Interface mutations in a minibinder against a family I36 peptidase inhibitor

The target was a family I36 peptidase inhibitor from Streptomycetaceae. Its site combined strands, loops and helical segments bearing both nonpolar and charged residues.

Target sequence: MKSVRHRTVSLLLTAAFGAGIPLVTAPDALAASGDCASTDVCLFDNENYTGFMFARDAYWDQQVATWNLSVAGFNDRMSSWINNGPHDARWFWGANATGGSECMNSSSRNSYVGWYDNDEASSIQVYTDAGAC

Starting 79-residue minibinder: EDEVFKEFLEKFGLPEYSKELYEFLKKAETLEDIYQIFKFMINNYTKDPKERRKALEELFEFVKEKSKEFEEYLKKKKQ

Co-folded model of the target and the binder:
């Protein structure tokens, strides 16, 4: 039985803000699919498009670009993704676009990458068109 | 150098996250990396949804306007 309780870790993080005074609010700490901009590829820390969100947008995709998730501390954290952008993308198990990978087609999403791939993503590529993979 | 990063933090309402910013910047190699770090911090640390959307709309122009300062920072890092 794979750890079906990845969402539990996210819930523990949100419960901490119930103390009542700070500007820190749990609603903003849990991303929703509506926070993924219409030009972005968005990777989420938890299933169902929640938790911390790493977003890469089309402003920088004039050519295929590889980005290591560790730069933002997001390495090995992805559980779900949304590609709202106009181009295909791909996530990879290894840094620098290496290892196993899966396509993230333009205008598609995946609410859970599966227990085998969960928490494996280390890099992504965003391509220059919608037919790249 | 450090002044442009303080400017980012102040302009986008994130003055308490300077430590996090500099930790992320240790691995930044390109202007695009800096932009993506800023975007990540706004997406996850700016709590009010309206402020977050406004910040994201303004981020690209801010980075473009300050690109020479950011490129100088990256050049000095490489030594």
């Amino acid at each position: 039985m794979k750890s079906v309780r990845h969402r539990t870790v996210s819930l523990l993080l949100t419960a901490a803000f119930g103390a009542g005074i700070p500007l820190v609010t749990a609603p903003d700490a849990l991303a929703a699919s509506g926070d993924c901009a219409s030009t972005d590829v968005c990777l989420f820390d938890n299933e169902n498009y929640t938790g911390f969100m790493f977003a890469r947008d089309a402003y920088w995709d004039q050519q295929v670009a590889t980005w290591n998730l560790s730069v933002a501390g997001f390495n090995d954290r992805m559980s779900s993704w949304i590609n709202n952008g106009p181009h295909d993308a791909r996530w990879f198990w290894g840094a620098n676009a290496t290892g196993g990978s899966e396509c993230m087609n333009s205008s598609s999403r995946n609410s859970y990458v599966g227990w085998y791939d969960n928490d494996e993503a280390s890099s992504i590529q965003v391509y220059t068109d919608a037919g790249a993979c | 150098e450090d002044e442009v990063f303080k400017e980012f933090l102040e302009k986008f309402g994130l003055p308490e996250y300077s430590k996090e910013l500099y930790e992320f910047l240790k691995k930044a190699e390109t202007l695009e990396d800096i932009y993506q770090i800023f975007k990540f911090m706004i997406n996850n640390y700016t709590k009010d949804p309206k402020e977050r959307r406004k910040a994201l709309e303004e981020l690209f122009e801010f980075v473009k306007e300050k690109s020479k300062e950011f490129e100088e920072y990256l050049k000095k890092k490489k030594q």

All structures and effects on binding described here were computed, not measured. Each mutant was made from, and compared with, the best binder so far, termed the working design. Residues belong to the binder unless assigned to the target.

When p.Leu31Phe, p.Asn43Gly, p.Asn44Asp and p.Phe60Ile were introduced into the starting design, predicted binding was greatly weakened. On helix 3, Asn43 had rested against target Met53, while Asn44 had touched target Phe52 and hydrogen-bonded to the target Met53 backbone. Leu31 and Phe60 had lacked persistent contacts. The mutant could not be placed reliably, possibly because glycine destabilized the helix or aspartate lacked asparagine's hydrogen-bond donor.

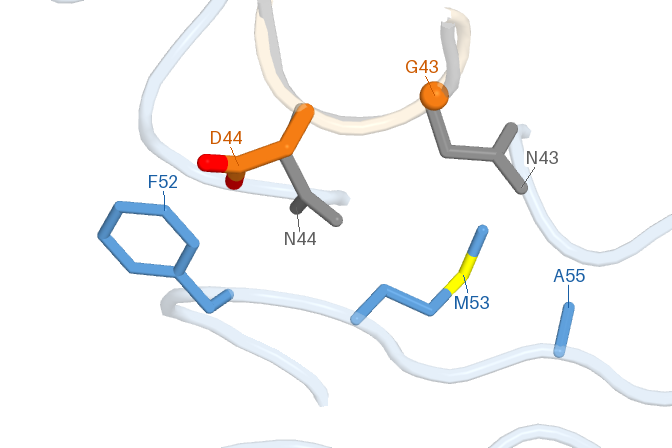
Mutations p.Asn44Asp and p.Asn43Gly overlaid on the earlier pose, with old side chains gray, new ones orange, and target Phe52 and Met53 blue. Dashes in these pictures mark polar contacts in a single prediction; a bond that most other predictions lack is treated as absent in the text.

For p.Lys27Glu with p.Glu32His, the prediction was a large setback. Lys27 on helix 2 had lain against target Val71, and Glu32 on helix 3 had formed a salt bridge with target Arg56. No dependable complex emerged; losing that charge pair may have contributed.

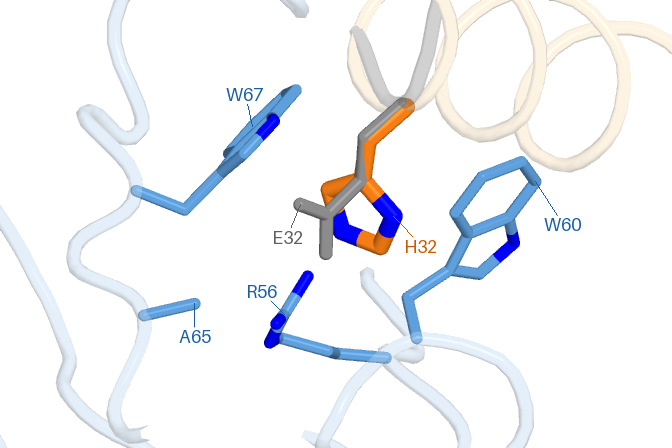
Mutation p.Glu32His overlaid near target Arg56 and Trp67.

The binder was changed by p.Asp33Met and p.Ile37Phe, and severe impairment of modelled binding followed. On helix 3, Asp33 had hydrogen-bonded to target Trp67 and Ile37 had met target Val71. Larger side chains might have crowded this patch, although the mutant's placement was uncertain.

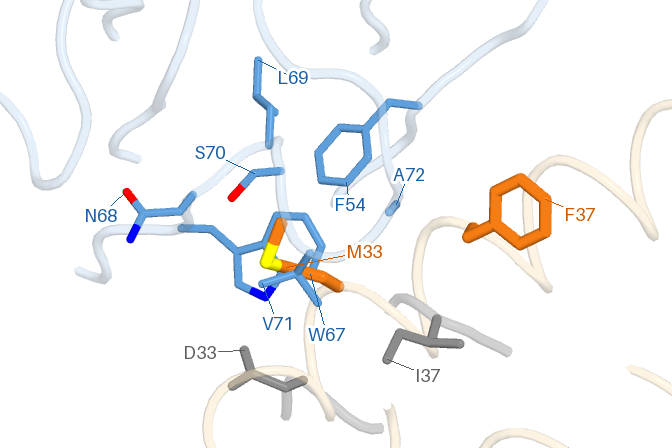
Mutations p.Ile37Phe and p.Asp33Met overlaid near target Trp67 and Val71.

When p.Gln36Ile and p.Lys47Pro were introduced, predicted binding improved. Gln36 on helix 3 had touched target Trp67; in a shifted pose, Ile36 also reached target Phe54 and Arg56. In the following loop, proline gave up lysine's contact with target Asp28. Isoleucine plausibly suited the aromatic surface, but its effect was not isolated. Both mutations entered the working design.

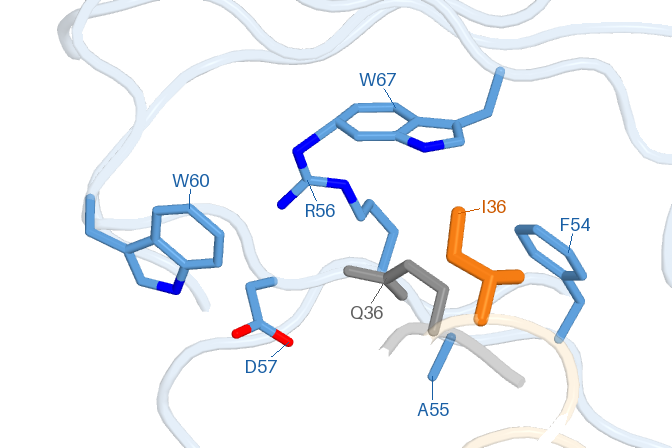
Mutation p.Gln36Ile with target Phe54, Arg56 and Trp67.

For p.Phe24Ile with p.Asp33Ile, the computed result was a major setback. Phe24 on helix 2 had covered target Ala72, and Asp33 had by then settled against target Val71. The mutant had no clear binding mode, so neither β-branched replacement could be singled out.

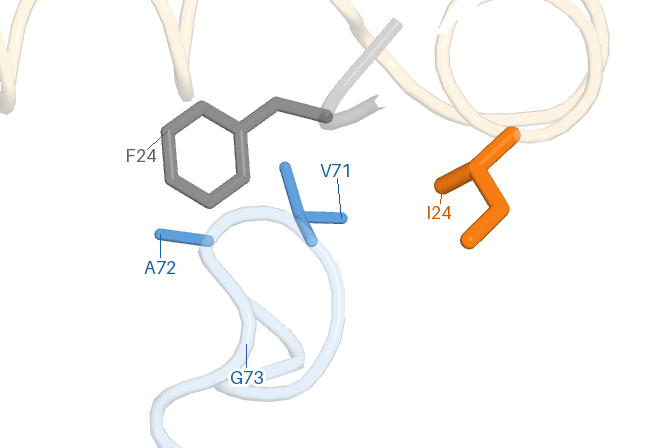
Mutation p.Phe24Ile overlaid near target Val71 and Ala72.

The binder received p.Asp33Gly, p.Ile37Val, p.Lys39Phe and p.Asn44Gly, and predicted binding fell sharply. Asp33 and Ile37 had contacted target Val71, and Lys39 had formed salt bridges with target Asp40 and Asp57. Phenylalanine could not pair with those acids, nor glycine replace Asn44 against target Phe52, which may explain why no convincing complex formed.

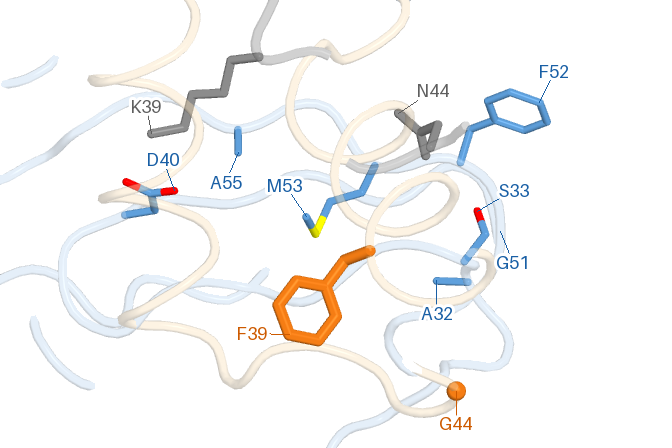
Mutations p.Asn44Gly and p.Lys39Phe overlaid near target Asp40, Phe52 and Met53.

When p.Lys27Ser and p.Asn44Ala were introduced, modelled binding was much weakened. Lys27 had leaned on target Ser70, and Asn44 had bonded to the target Met53 backbone. The new pose was unresolved, but alanine's inability to form side-chain hydrogen bonds was a plausible contributor.

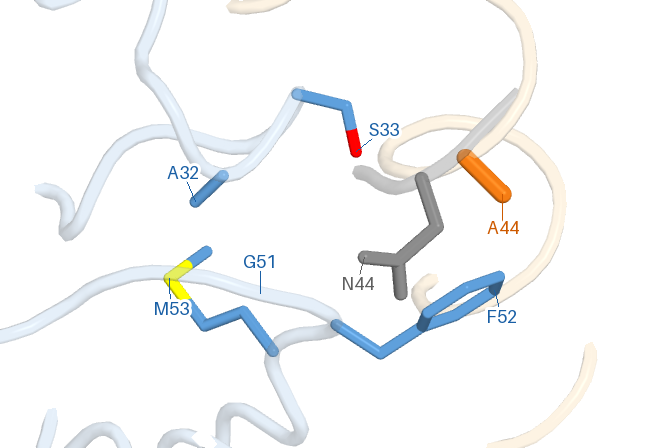
Mutation p.Asn44Ala overlaid near target Phe52 and Met53.

For p.Asp2Glu with p.Arg52Lys, the prediction was a large setback. Asp2, near the amino terminus, had made no lasting contact, and Arg52 on helix 4 had only grazed target Asp35. Both mutations preserved charge, and the contacts did not explain the loss of a reliable pose.

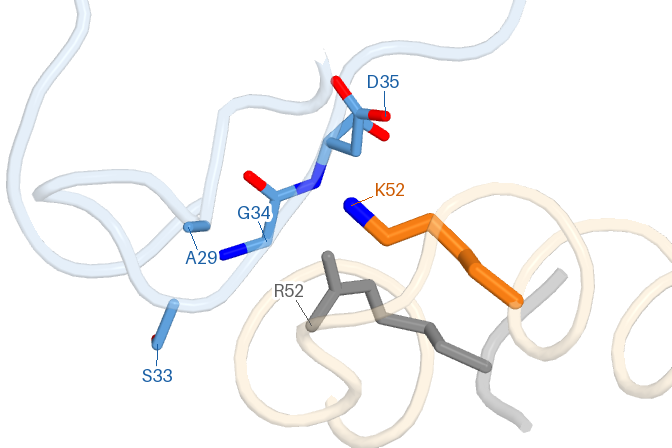
Mutation p.Arg52Lys overlaid near target Asp35.

The binder was changed by p.Phe24Trp and p.Asn43Ile, and predicted binding was impaired. Trp24 still lay against target Ala72 and Ile43 against target Met53. The unchanged partners offered no clear explanation, though tryptophan's bulk or isoleucine's branching may have fitted less well.

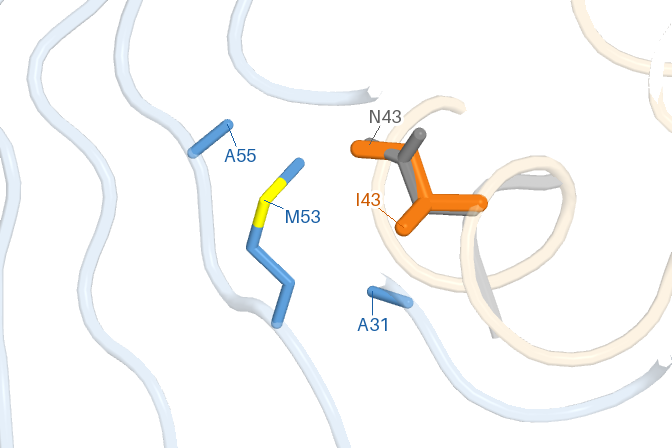
Mutation p.Asn43Ile near target Met53, with the old binder overlaid on the new pose.

When p.Lys27Asn, p.Asn43Leu, p.Thr46Val and p.Arg52Lys were introduced, computed binding improved. Where lysine had merely touched target Ser70, Asn27 hydrogen-bonded to its backbone and contacted target Val71. Leu43 kept the contact with target Met53, offering a nonpolar, helix-favoring partner. Loop position 46, previously without a stable contact, brushed target Ala29, and Lys52 turned a marginal contact with target Asp35 into a salt bridge. Credit could not be divided, but lysine at 52 was evidently acceptable in this setting. All four mutations were kept.

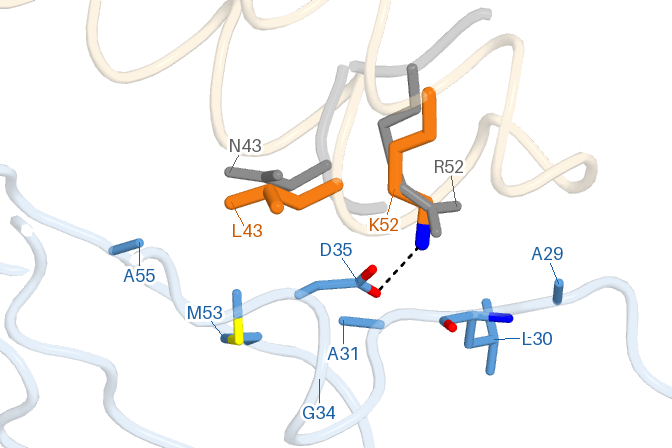
Mutations p.Asn43Leu and p.Arg52Lys with target Met53 and Asp35.

For p.Asn27Val with p.Lys39Leu, the modelled result was a severe setback. Asn27 had bonded to the target Ser70 backbone, and Lys39 had paired with target Asp40 and Asp57. Aliphatic side chains could reproduce neither interaction, a likely reason why the mutant found no well-defined position.

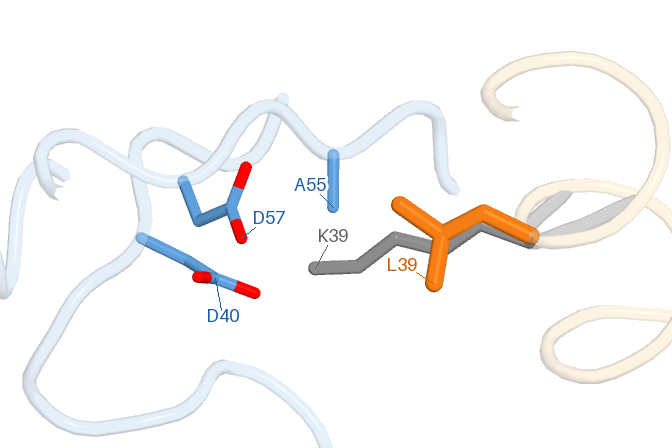
Mutation p.Lys39Leu overlaid near target Asp40 and Asp57.

The binder received p.Asn44Gln and p.Val46Ser, and a steep loss of predicted binding followed. Val46 had only skimmed target Ala29, whereas Asn44 had fitted against target Phe52 and Met53, bonding to the latter's backbone. No trustworthy pose remained, perhaps because glutamine's extra methylene displaced the amide.

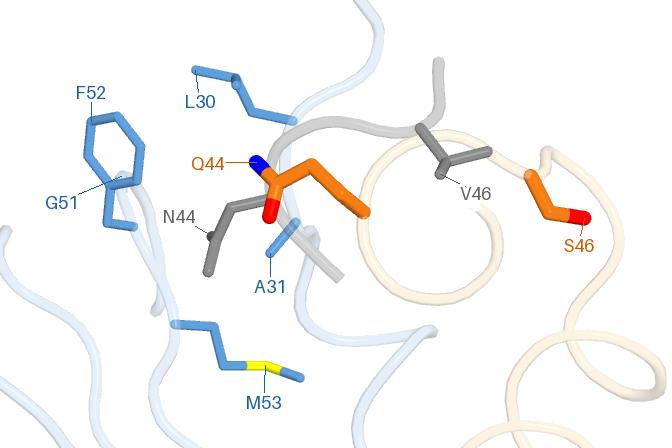
Mutations p.Asn44Gln and p.Val46Ser overlaid near target Leu30, Phe52 and Met53.

When p.Phe24His and p.Tyr35Glu were introduced, predicted binding improved. His24 preserved the ring contact with target Ala72 and added a hydrogen bond to its backbone. On helix 3, Glu35 exchanged tyrosine's packing against target Trp60 for a salt bridge with target Arg56. Elsewhere, Glu32 gained a hydrogen bond to target Trp67, Ile36 reached target Val71, and Asn44 formed a backbone-to-backbone hydrogen bond with target Leu30. Both mutations were carried forward.

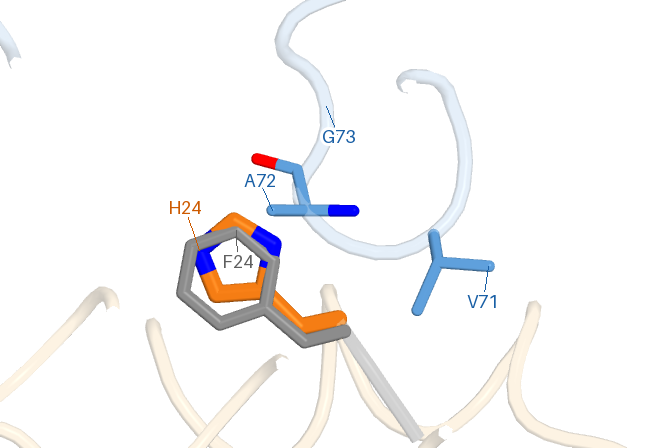
Mutation p.Phe24His with target Val71, Ala72 and Gly73.

For p.His24Val with p.Asn27Met, the prediction was a major setback. His24 and Asn27 had tied helix 2 to the backbone of target Ala72 and Ser70. The nonpolar replacements could not supply those hydrogen bonds, which may account for the mutant's uncertain placement.

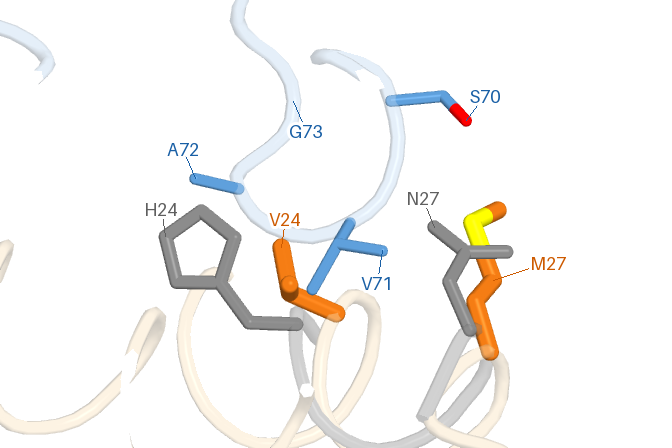
Mutations p.His24Val and p.Asn27Met overlaid near target Ser70 and Ala72.

The binder was changed by p.His24Phe and p.Lys52Phe, and computed binding was heavily impaired. His24 had bonded to the target Ala72 backbone, and Lys52 had engaged target Asp35 and the target Leu30 backbone. No credible complex was obtained. Because earlier working designs had accommodated Phe24, losing the charge at 52 seemed the likelier cause.

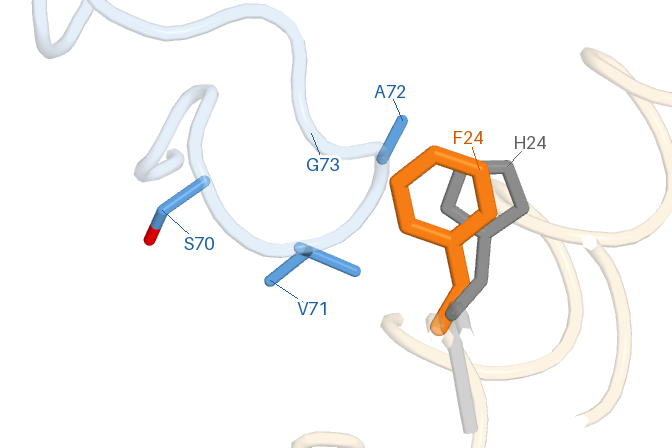
Mutation p.His24Phe overlaid near target Ala72.

When p.Tyr45Met and p.Pro47Tyr were introduced, predicted binding was greatly weakened. Tyr45, ending helix 3, had rested on target Phe52, and Pro47 on target Leu30. The pose shifted, with Met45 meeting target Ala16 and Tyr47 finding no stable partner. The hydrogen bonds from His24, Asn27 and Asn44 to target Ala72, Ser70 and Leu30, respectively, also disappeared, suggesting that the original pair helped to align the whole interface.

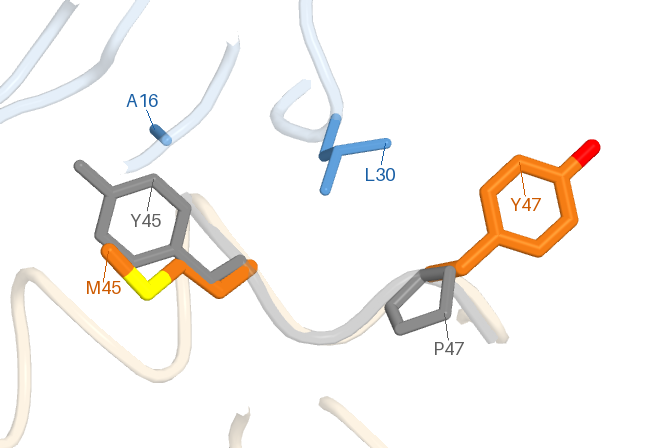
Mutations p.Tyr45Met and p.Pro47Tyr with target Ala16 and Leu30, the old binder overlaid on the new pose.

For p.Glu35Tyr with p.Pro47Lys, the modelled result was a setback. Tyr35 hydrogen-bonded to target Asp57 and touched target Trp60, but the salt bridge from this position to target Arg56 was gone. Lys47 contacted target Leu30 as proline had, while Ile36 lost target Val71. The charge pair, proline's rigidity or both may have mattered.

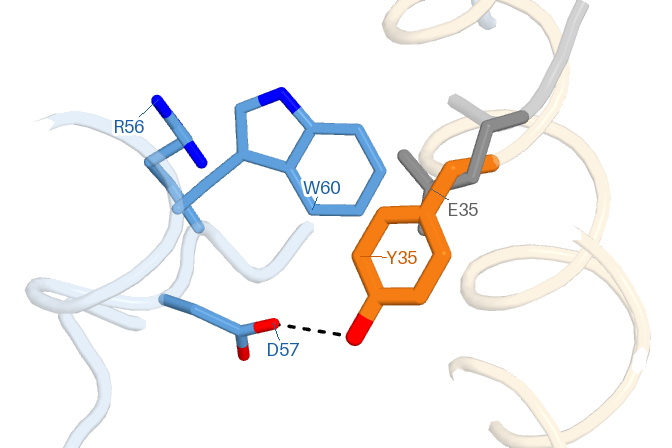
Mutation p.Glu35Tyr with target Arg56, Asp57 and Trp60.

The best design overall carried p.Phe24His, p.Lys27Asn, p.Tyr35Glu, p.Gln36Ile, p.Asn43Leu, p.Thr46Val, p.Lys47Pro and p.Arg52Lys. It was predicted to bind far better than the starting design, through a confidently modelled interface.

Final sequence: EDEVFKEFLEKFGLPEYSKELYEHLKNAETLEDIEIIFKFMILNYVPDPKEKRKALEELFEFVKEKSKEFEEYLKKKKQ

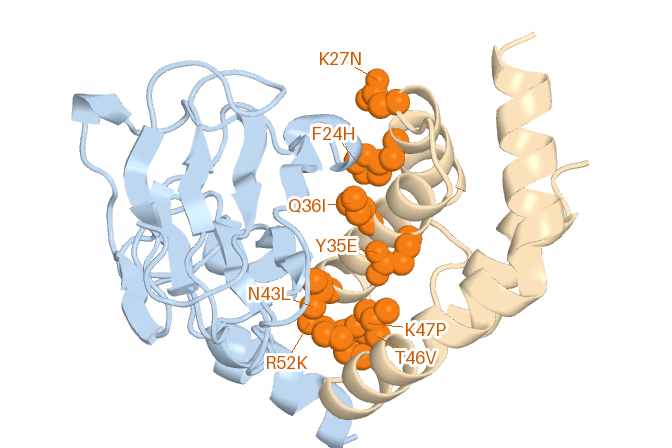
The final complex, with the target pale blue, the binder pale orange and side chains differing from the start as orange spheres.

The predictions favored a nonpolar core on helix 3, with Ile36 against target Phe54, Trp67 and Val71, Ile37 against target Val71, Leu43 against target Met53, and Tyr45 against target Phe52. Phe40, never mutated, lay among target Phe52, Met53, Phe54, Ala72 and Phe74. Complementary charges surrounded this core: Glu32 and Glu35 for target Arg56, Lys39 for target Asp40, and Lys52 for target Asp35. Polar side chains at His24, Asn27 and Asn44 hydrogen-bonded to the target backbone, and Pro47 rested on target Leu30.

The predictions disfavored every mutant that replaced Asn44, Asp33 or Ile37, neutralized positions 32, 39 or 52, or placed aliphatic residues at 24 or 27, as well as the joint replacement of Tyr45 and Pro47. Because mutations always came in groups, these preferences were inferences from combinations rather than established effects of single residues.